# Side-chain edits in a nanobody against DNA polymerase III subunit chi

The target was DNA polymerase III subunit chi from an unclassified Gilvimarinus.

Target sequence: MTRIDFYVLQSNDTQTRFEFACRLLDKAVKGDHQSVVALNSSQDQSTLEHTLLHFRPETYLPFRSHSDKDSAEPIILDTSGQGPYHDILICLKDELPENFSQYQRVIEIVTQDAHTLKSTRAHWAFFKDRGYPVHHHTV

Starting nanobody, numbered sequentially rather than by an antibody scheme: QVQLVETGGGLVQPGGSLRLSCTASGFTLGDLLMTWYRQAPGKQRELVAVIDTGDGSTNYTDSVRGRFTISRDNTKNMVYLQMNSLKPEDTAVYYCNVFGDDSWGQGTQVTVSS

Predicted complex (target, then binder):
């Protein structure tokens, strides 16, 4: 059954949310996992791409957009809600992707801004209501 | 009417203890993520501790880990924060809330001073 992890950050800054996602992706790549990041918009995707490219000077995290036809990269950025792979879904999307259950692990990242709190609270309620194993972490 | 009321604050010396209570009315604590926040004068409100009232699992911010304990009693519709080894930097108004809710009670003042 898909495991759900909520990481609750003190920051109310969206850039911090993206930076934390990059730390999780770095760990996932080092563990030979394939990851999908679900995003609200092409603008958010561009922002995350920029964050990934500049995350650490010594680290290159290979990624691609889901809309590209080549699926070889360990990190896929997806705005469609119909991402590939089965290991890890990092949900940065307000609407939970309907295919979330195809993943072994779904990760939610919570910042203290009102919009993210509201959307992640809705996801928490959904997962708890359906009986998924939900874990929470304070960072 | 949905309400969360914080009580149990007071003046305490460094190294002392206090137990805060959060009383919920108008809803039940069933399967919720309940939170304690604090706000010192001139500072932003910060998360202190969380508890899943369904399975009892807890988490804490680093500044309070090992000193504070969040707990719940679902039959009394209450959440607690046991605060031990209090330090002057713990001085703040403490708030209880449901995760993600933007409505705040009056809070309860904790003052740690020699």
């Amino acid at each position: 059954m898909t495991r759900i992890d909520f990481y609750v950050l003190q920051s109310n800054d969206t850039q911090t949310r993206f930076e934390f996602a990059c730390r999780l992706l770095d760990k996932a790549v080092k563990g030979d996992h394939q990851s999908v990041v679900a995003l609200n918009s092409s603008q958010d995707q561009s922002t995350l791409e920029h964050t990934l490219l500049h995350f650490r000077p010594e680290t290159y995290l290979p990624f691609r957009s889901h809309s590209d036809k080549d699926s070889a990269e360990p990190i896929i950025l997806d705005t469609s809600g119909q991402g590939p792979y089965h290991d890890i879904l990092i949900c940065l999307k307000d609407e939970l992707p309907e295919n979330f259950s195809q993943y072994q692990r779904v990760i939610e990242i919570v910042t203290q801004d009102a919009h993210t709190l509201k959307s992640t609270r809705a996801h928490w309620a959904f997962f708890k209501d359906r009986g998924y194993p939900v874990h929470h972490h304070t960072v | 009417q949905v309400q969360l009321v914080e009580t149990g604050g007071g003046l305490v010396q460094p190294g002392g203890s206090l137990r805060l209570s959060c009383t919920a009315s108008g809803f039940t604590l069933g399967d919720l993520l309940m939170t304690w926040y604090r706000q010192a004068p001139g500072k932003q409100r910060e998360l202190v501790a969380v508890i899943d009232t369904g399975d009892g699992s807890t988490n804490y911010t680093d500044s309070v880990r090992g000193r504070f304990t969040i707990s719940r009693d679902n039959t009394k519709n209450m959440v607690y924060l046991q605060m031990n080894s209090l330090k002057p930097e713990d001085t703040a108004v403490y708030y209880c809330n449901v995760f993600g809710d933007d409505s705040w009670g009056q809070g309860t003042q904790v003052t740690v001073s020699s």

All structures and binding outcomes described here were predicted computationally, and none was measured.

## 1. L to F at position 33

Per the model, L to F at position 33 probably lowered affinity greatly, so the starting design remained the baseline. The binder's L33, in CDR1, had rested against target W124 and H136. The mutant could not be placed reliably on the target, which left no contacts to explain the loss.

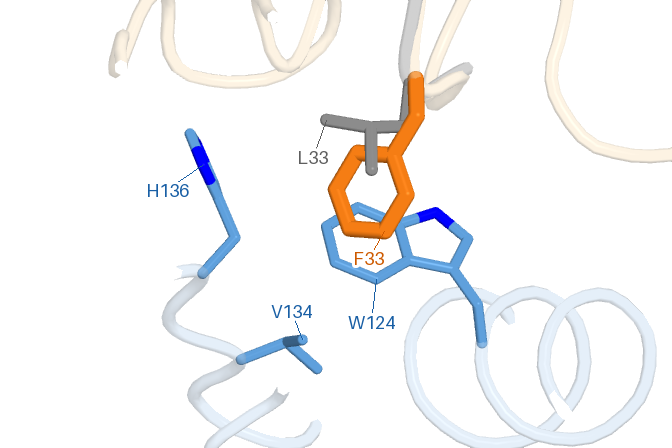
L to F at position 33, overlaid on the baseline pose, with the old side chain gray, the new one orange and target W124, V134 and H136 blue. Dashes in these pictures mark polar contacts in a single prediction; the text counts only contacts that most of the models share.

## 2. D to N at position 31

The predicted effect of D to N at position 31, judged against the baseline, was an improvement in binding. This CDR1 residue exchanged a salt bridge with target K128 for packing against the same lysine, while binder V50 gained contact with target T138. A negative charge was apparently unnecessary here. The mutant became the baseline.

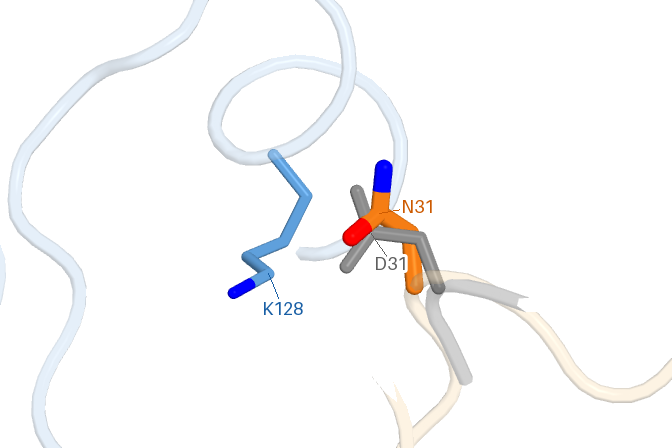
D to N at position 31, beside target K128.

## 3. V to Y at position 50 and S to L at position 57

Relative to the baseline, V to Y at position 50 with S to L at position 57 made a far poorer predicted binder. In CDR2, V50 had packed against target H136 and T138, and S57 had hydrogen-bonded to H136. No dependable pose emerged. Crowding by tyrosine or loss of the serine hydroxyl could have been responsible, but their effects could not be separated. Neither edit was kept.

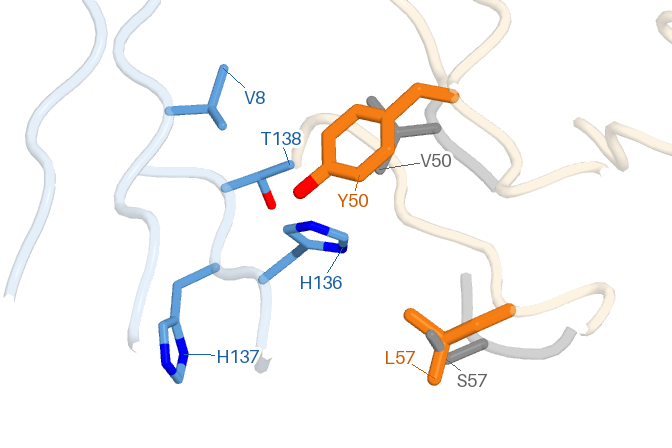
V to Y at position 50 and S to L at position 57, with target V8, H136, H137 and T138.

## 4. G to Y at position 100

G to Y at position 100 was expected to weaken the complex severely and was not retained. The CDR3 glycine had only grazed target L117, K118 and R121, whereas tyrosine lay against target A125. The loop may have needed glycine's small size or backbone freedom to settle beside this helical surface.

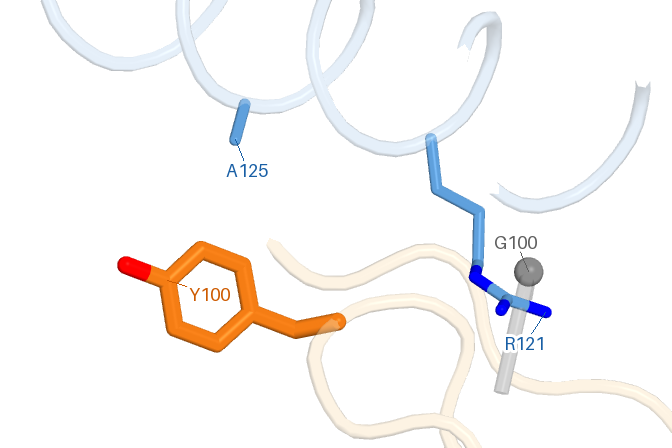
G to Y at position 100, with the baseline overlaid on the mutant's pose near target R121 and A125.

## 5. D to A at position 101

According to the model, D to A at position 101 probably left affinity about the same. This CDR3 aspartate had formed a salt bridge with target R121 in the starting design, but in the baseline it scarcely reached the arginine, as was also true of alanine. Binder V50 lost contact with target T138. The charge seemed to contribute little, and the baseline stood.

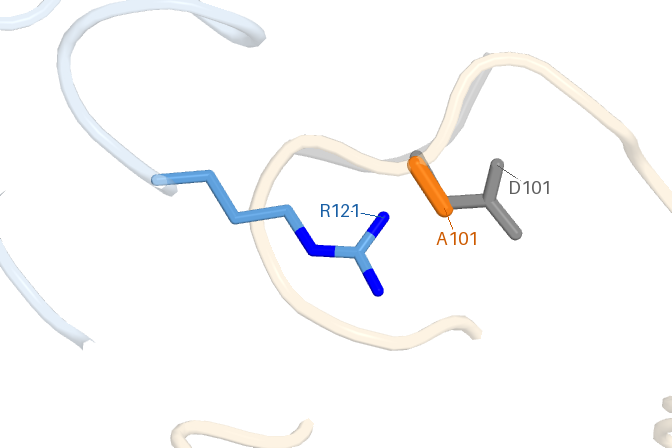
D to A at position 101, beside target R121.

## 6. L to W at position 33

The computed effect of L to W at position 33 on binding was roughly neutral. Tryptophan kept leucine's contacts with target W124 and H136 and extended to F6, K128, V134 and H135. Binder N31 gained a hydrogen bond to target K128, binder L32 met target W124, and the backbone of binder F99 bonded to target R121.

However, binder V50, D52 and F99 lost their packing against target T138, W124 and T120, respectively. The site could evidently hold a large ring, but the losses may have offset the gains. The baseline kept leucine.

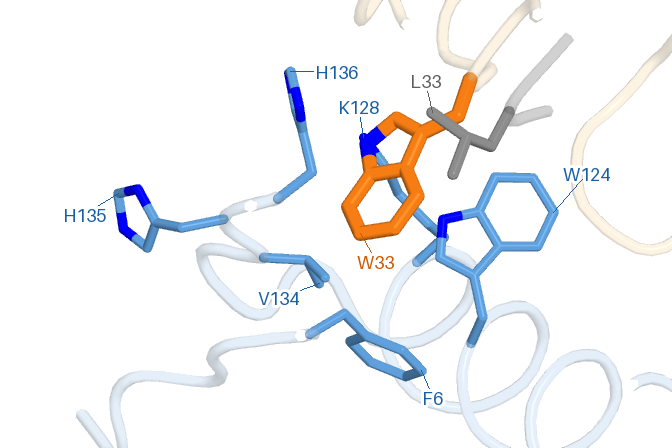
L to W at position 33, among target F6, W124, K128, V134, H135 and H136.

## 7. D to N at position 52

Compared with the baseline, D to N at position 52 gave a much weaker predicted binder and was discarded. In CDR2, D52 had packed against target W124 and formed a salt bridge with target K128. The mutant had no trustworthy pose. Because asparagine is similar in size but uncharged, the result suggested that this salt bridge mattered more than the one given up at binder position 31.

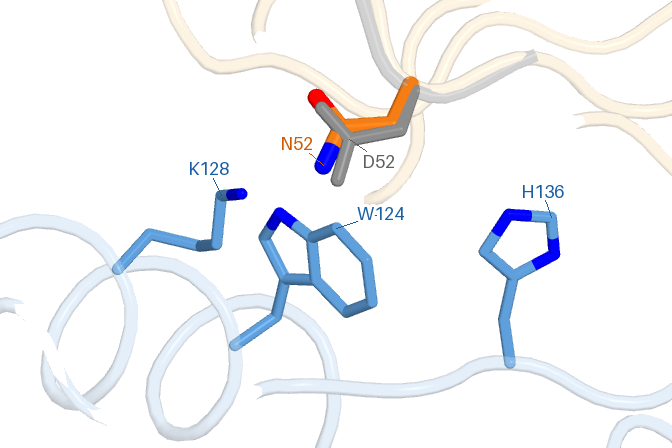
D to N at position 52, overlaid on the baseline pose with target W124, K128 and H136.

## 8. N to L at position 59

N to L at position 59 was expected to destabilize the complex greatly and was dropped. The CDR2 asparagine had hydrogen-bonded to the backbone and side chain of target H136 while packing against H136 and T138. Leucine kept that packing and added target H137, but could not supply the hydrogen bonds.

Nearby, binder V50 parted from target H136 and T138, and binder S57 lost its backbone bond to H136. A new salt bridge from binder D55 to target K128 and a backbone hydrogen bond from binder F99 to target R121 apparently could not compensate.

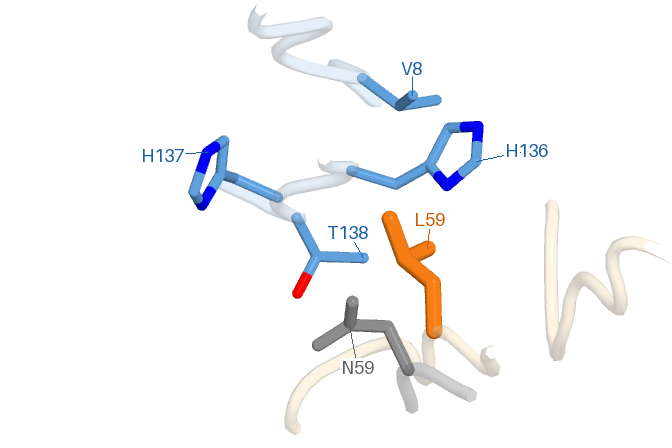
N to L at position 59, with target V8, H136, H137 and T138.

## 9. L to R at position 33

Per the model, L to R at position 33 probably reduced affinity sharply, and the baseline was unchanged. Leucine had lain against target W124 and H136, whereas the arginine mutant found no convincing placement. A positive charge may have been poorly suited to a largely aromatic patch close to target K128.

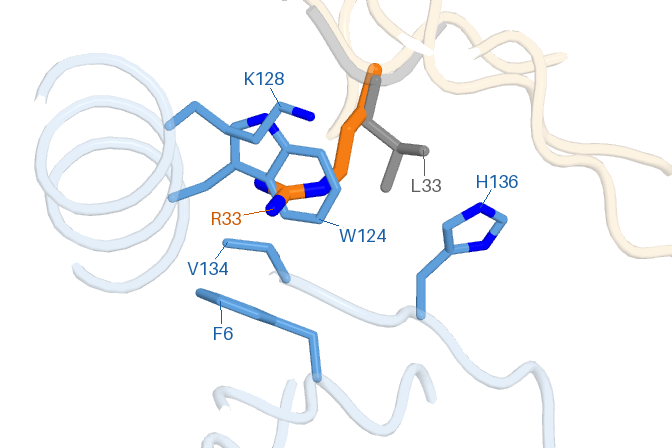
L to R at position 33, overlaid on the baseline pose with target F6, W124, K128, V134 and H136.

## 10. D to E at position 52

Judged against the baseline, the modelled effect of D to E at position 52 was a reduction in binding. Glutamate preserved the salt bridge to target K128 and the packing against target W124, but binder V50 lost contact with target H136. The retained charge may explain why it fared less badly than asparagine, while its extra length may have disturbed the neighbouring fit. Aspartate stayed.

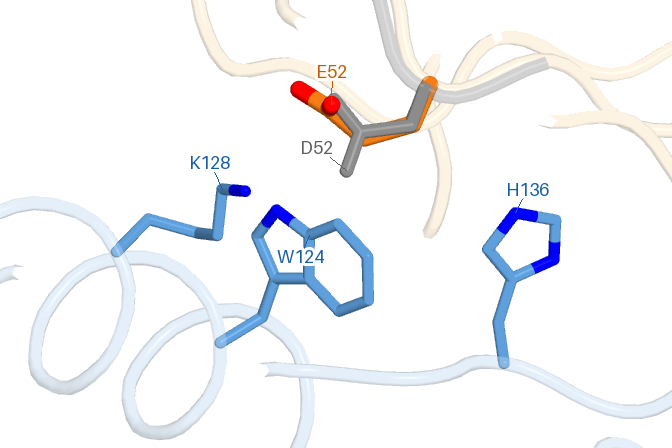
D to E at position 52, with target W124, K128 and H136.

## 11. S to T at position 57

Relative to the baseline, S to T at position 57 made an approximately equivalent predicted binder. Like serine, threonine hydrogen-bonded to target H136 through its backbone and its side chain. The shared hydroxyl probably accounted for the tolerance, and the added methyl brought no evident benefit. Serine was retained.

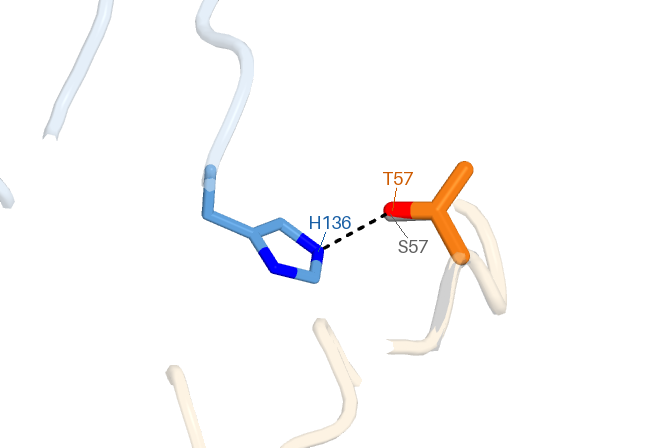
S to T at position 57, beside target H136.

## 12. N to K at position 59

N to K at position 59 was expected to weaken the complex substantially and was not carried forward. Lysine still bonded to the backbone of target H136 and packed along H136, H137 and T138, and binder L47 gained contact with target T138. Asparagine's hydrogen bond to the histidine side chain was missing, however. As with leucine, broader packing seemed a poor substitute for a precise polar match.

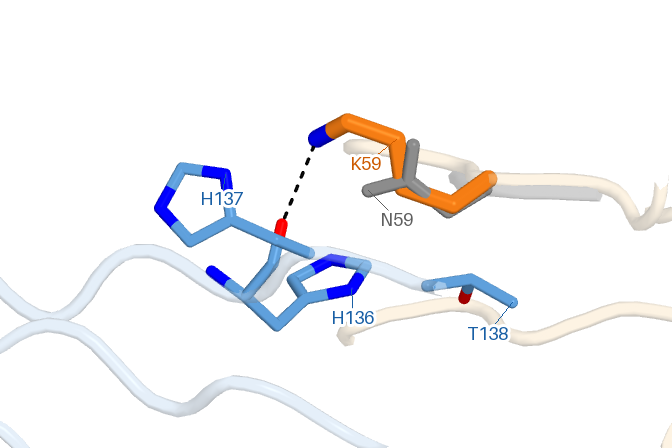
N to K at position 59, with target H136, H137 and T138.

## 13. V to I at position 50

According to the model, V to I at position 50 probably raised affinity. Isoleucine maintained valine's contacts with target H136 and T138 and also reached target V8, while the backbone of binder F99 gained a hydrogen bond to target R121. The slightly longer branched chain plausibly filled spare room against the target's strands. This mutant, carrying N31 and I50, became the baseline.

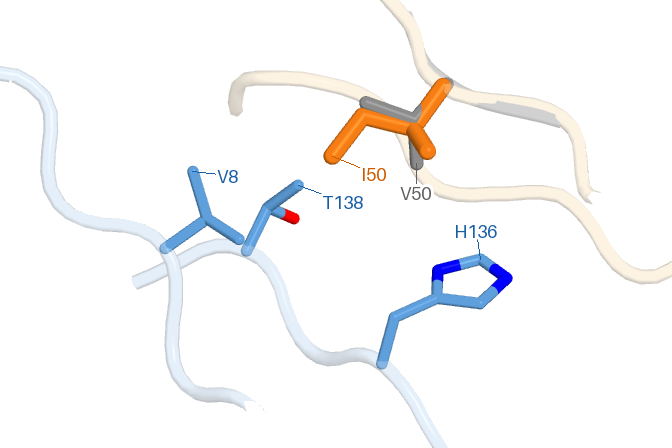
V to I at position 50, with target V8, H136 and T138.

## 14. L to Y at position 32 and L to F at position 33

The predicted effect of L to Y at position 32 together with L to F at position 33 was an improvement over the baseline. Binder L32 had only brushed target W124, whereas Y32 packed against it. Binder F33 added target K128 and V134 to leucine's contacts with W124 and H136. Elsewhere, binder N31, V98 and F99 gained packing against target K128, W124 and V8, respectively, although F99 no longer lay against target R121.

The aromatic pair may have enclosed W124 more fully. Phenylalanine alone had been strongly unfavorable in the first mutant, so its effect appeared to depend on context. Since N31 and I50 were now also present and Y32 was never tested alone, neither edit could be credited individually. Both entered the baseline.

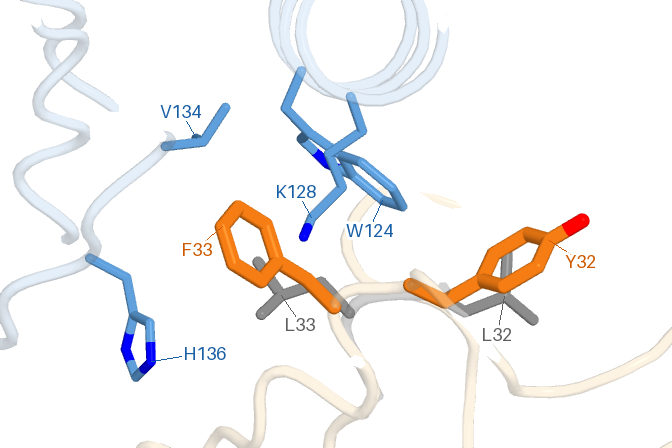
L to Y at position 32 and L to F at position 33, with target W124, K128, V134 and H136.

## 15. S to H at position 57

Against the new baseline, S to H at position 57 produced a far poorer predicted binder and was rejected. The backbone hydrogen bond to target H136 survived, but the side-chain bond did not. In the binder's CDR3, V98 lost target W124, and F99 exchanged target L117 for F6. Although histidine can form hydrogen bonds, its ring probably could not match the position of serine's hydroxyl.

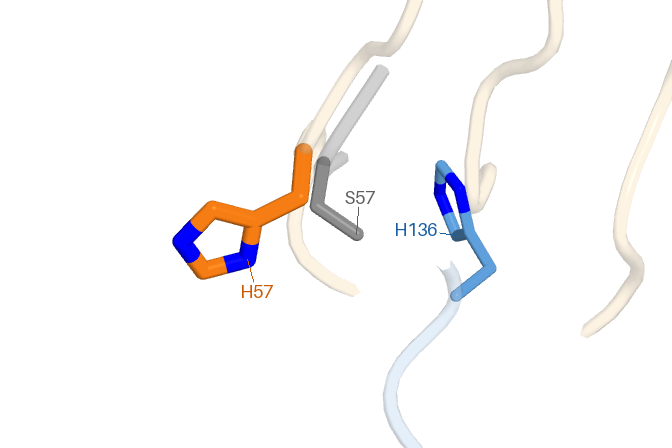
S to H at position 57, beside target H136.

## 16. S to K at position 57

S to K at position 57 was expected to weaken the complex greatly, so serine again remained. Lysine likewise kept only the backbone bond to target H136, and binder F99 again moved from target L117 to F6. Alongside the tolerance of threonine, this suggested a need for a short, hydroxyl-bearing side chain.

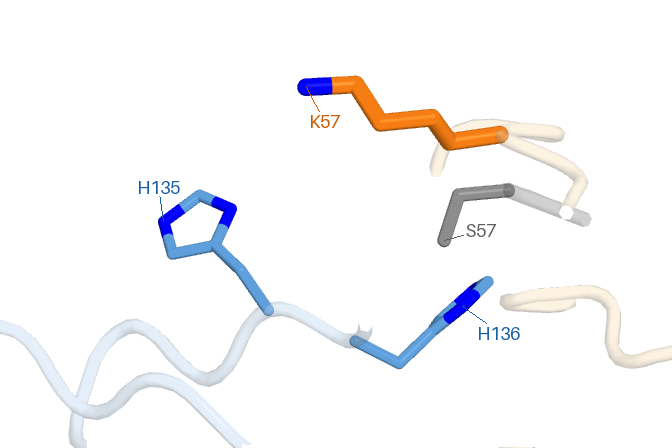
S to K at position 57, with target H135 and H136.

## 17. N to Y at position 59

Per the model, N to Y at position 59 probably caused a large drop in affinity, and the baseline stood. Asparagine had bonded to target H136 and packed against H136 and T138, but the mutant yielded no reliable complex. Tyrosine, like leucine and lysine, presumably could not reproduce the compact amide's hydrogen bonding.

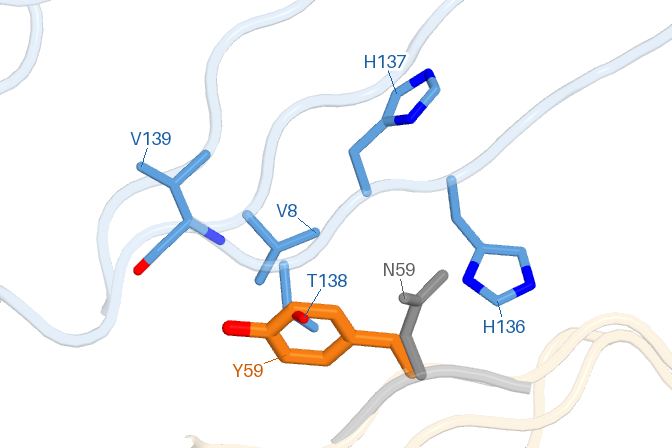
N to Y at position 59, overlaid on the baseline pose with target V8, H136, H137, T138 and V139.

## The resulting design and the target's preferences

The best design was mutant 14, which was predicted to bind far better than the starting nanobody. It combined D to N at position 31, L to Y at position 32, L to F at position 33 and V to I at position 50.

Final sequence: QVQLVETGGGLVQPGGSLRLSCTASGFTLGNYFMTWYRQAPGKQRELVAIIDTGDGSTNYTDSVRGRFTISRDNTKNMVYLQMNSLKPEDTAVYYCNVFGDDSWGQGTQVTVSS

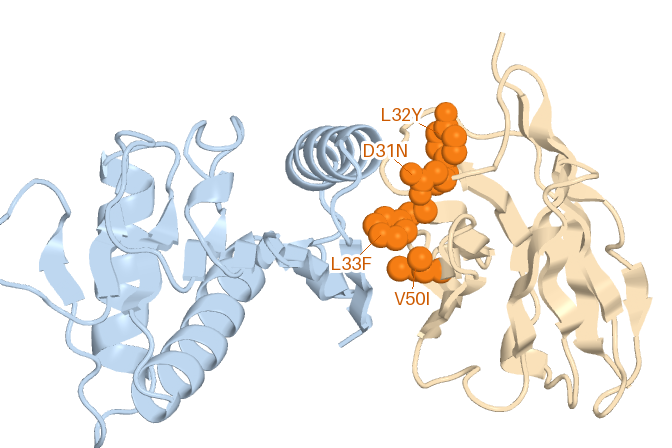
The whole final complex, with the target pale blue, the binder pale orange and the side chains that differ from the start shown as orange spheres.

The final interface was modelled with confidence and centred on target W124 and K128, in a helix, and target H136, in a strand. Binder F99 lay against target V8, V110, L117 and W124. The binder's framework added hydrogen bonds from Y37 to target Q112, from T61 and the L47 backbone to target Q10, and from the Y60 backbone to target T138. These binder positions were never edited, so their preferences remained untested.

Along the target's strand, the predictions favored compact polar groups directed at H136: serine or threonine at binder position 57 and asparagine at 59. Beside them, they favored a modestly larger aliphatic residue, isoleucine, at binder position 50.

Around target W124 and K128, the predictions favored a short acidic side chain at binder position 52, neutral asparagine at 31, and tyrosine and phenylalanine together at 32 and 33. In CDR3, glycine was preferred to tyrosine at 100, while the charge at 101 appeared dispensable.

The predictions argued against neutralizing or lengthening binder D52, placing arginine at 33, introducing phenylalanine there without the accompanying edits, or giving up the hydrogen bonds at 57 and 59 for bulkier or more hydrophobic side chains.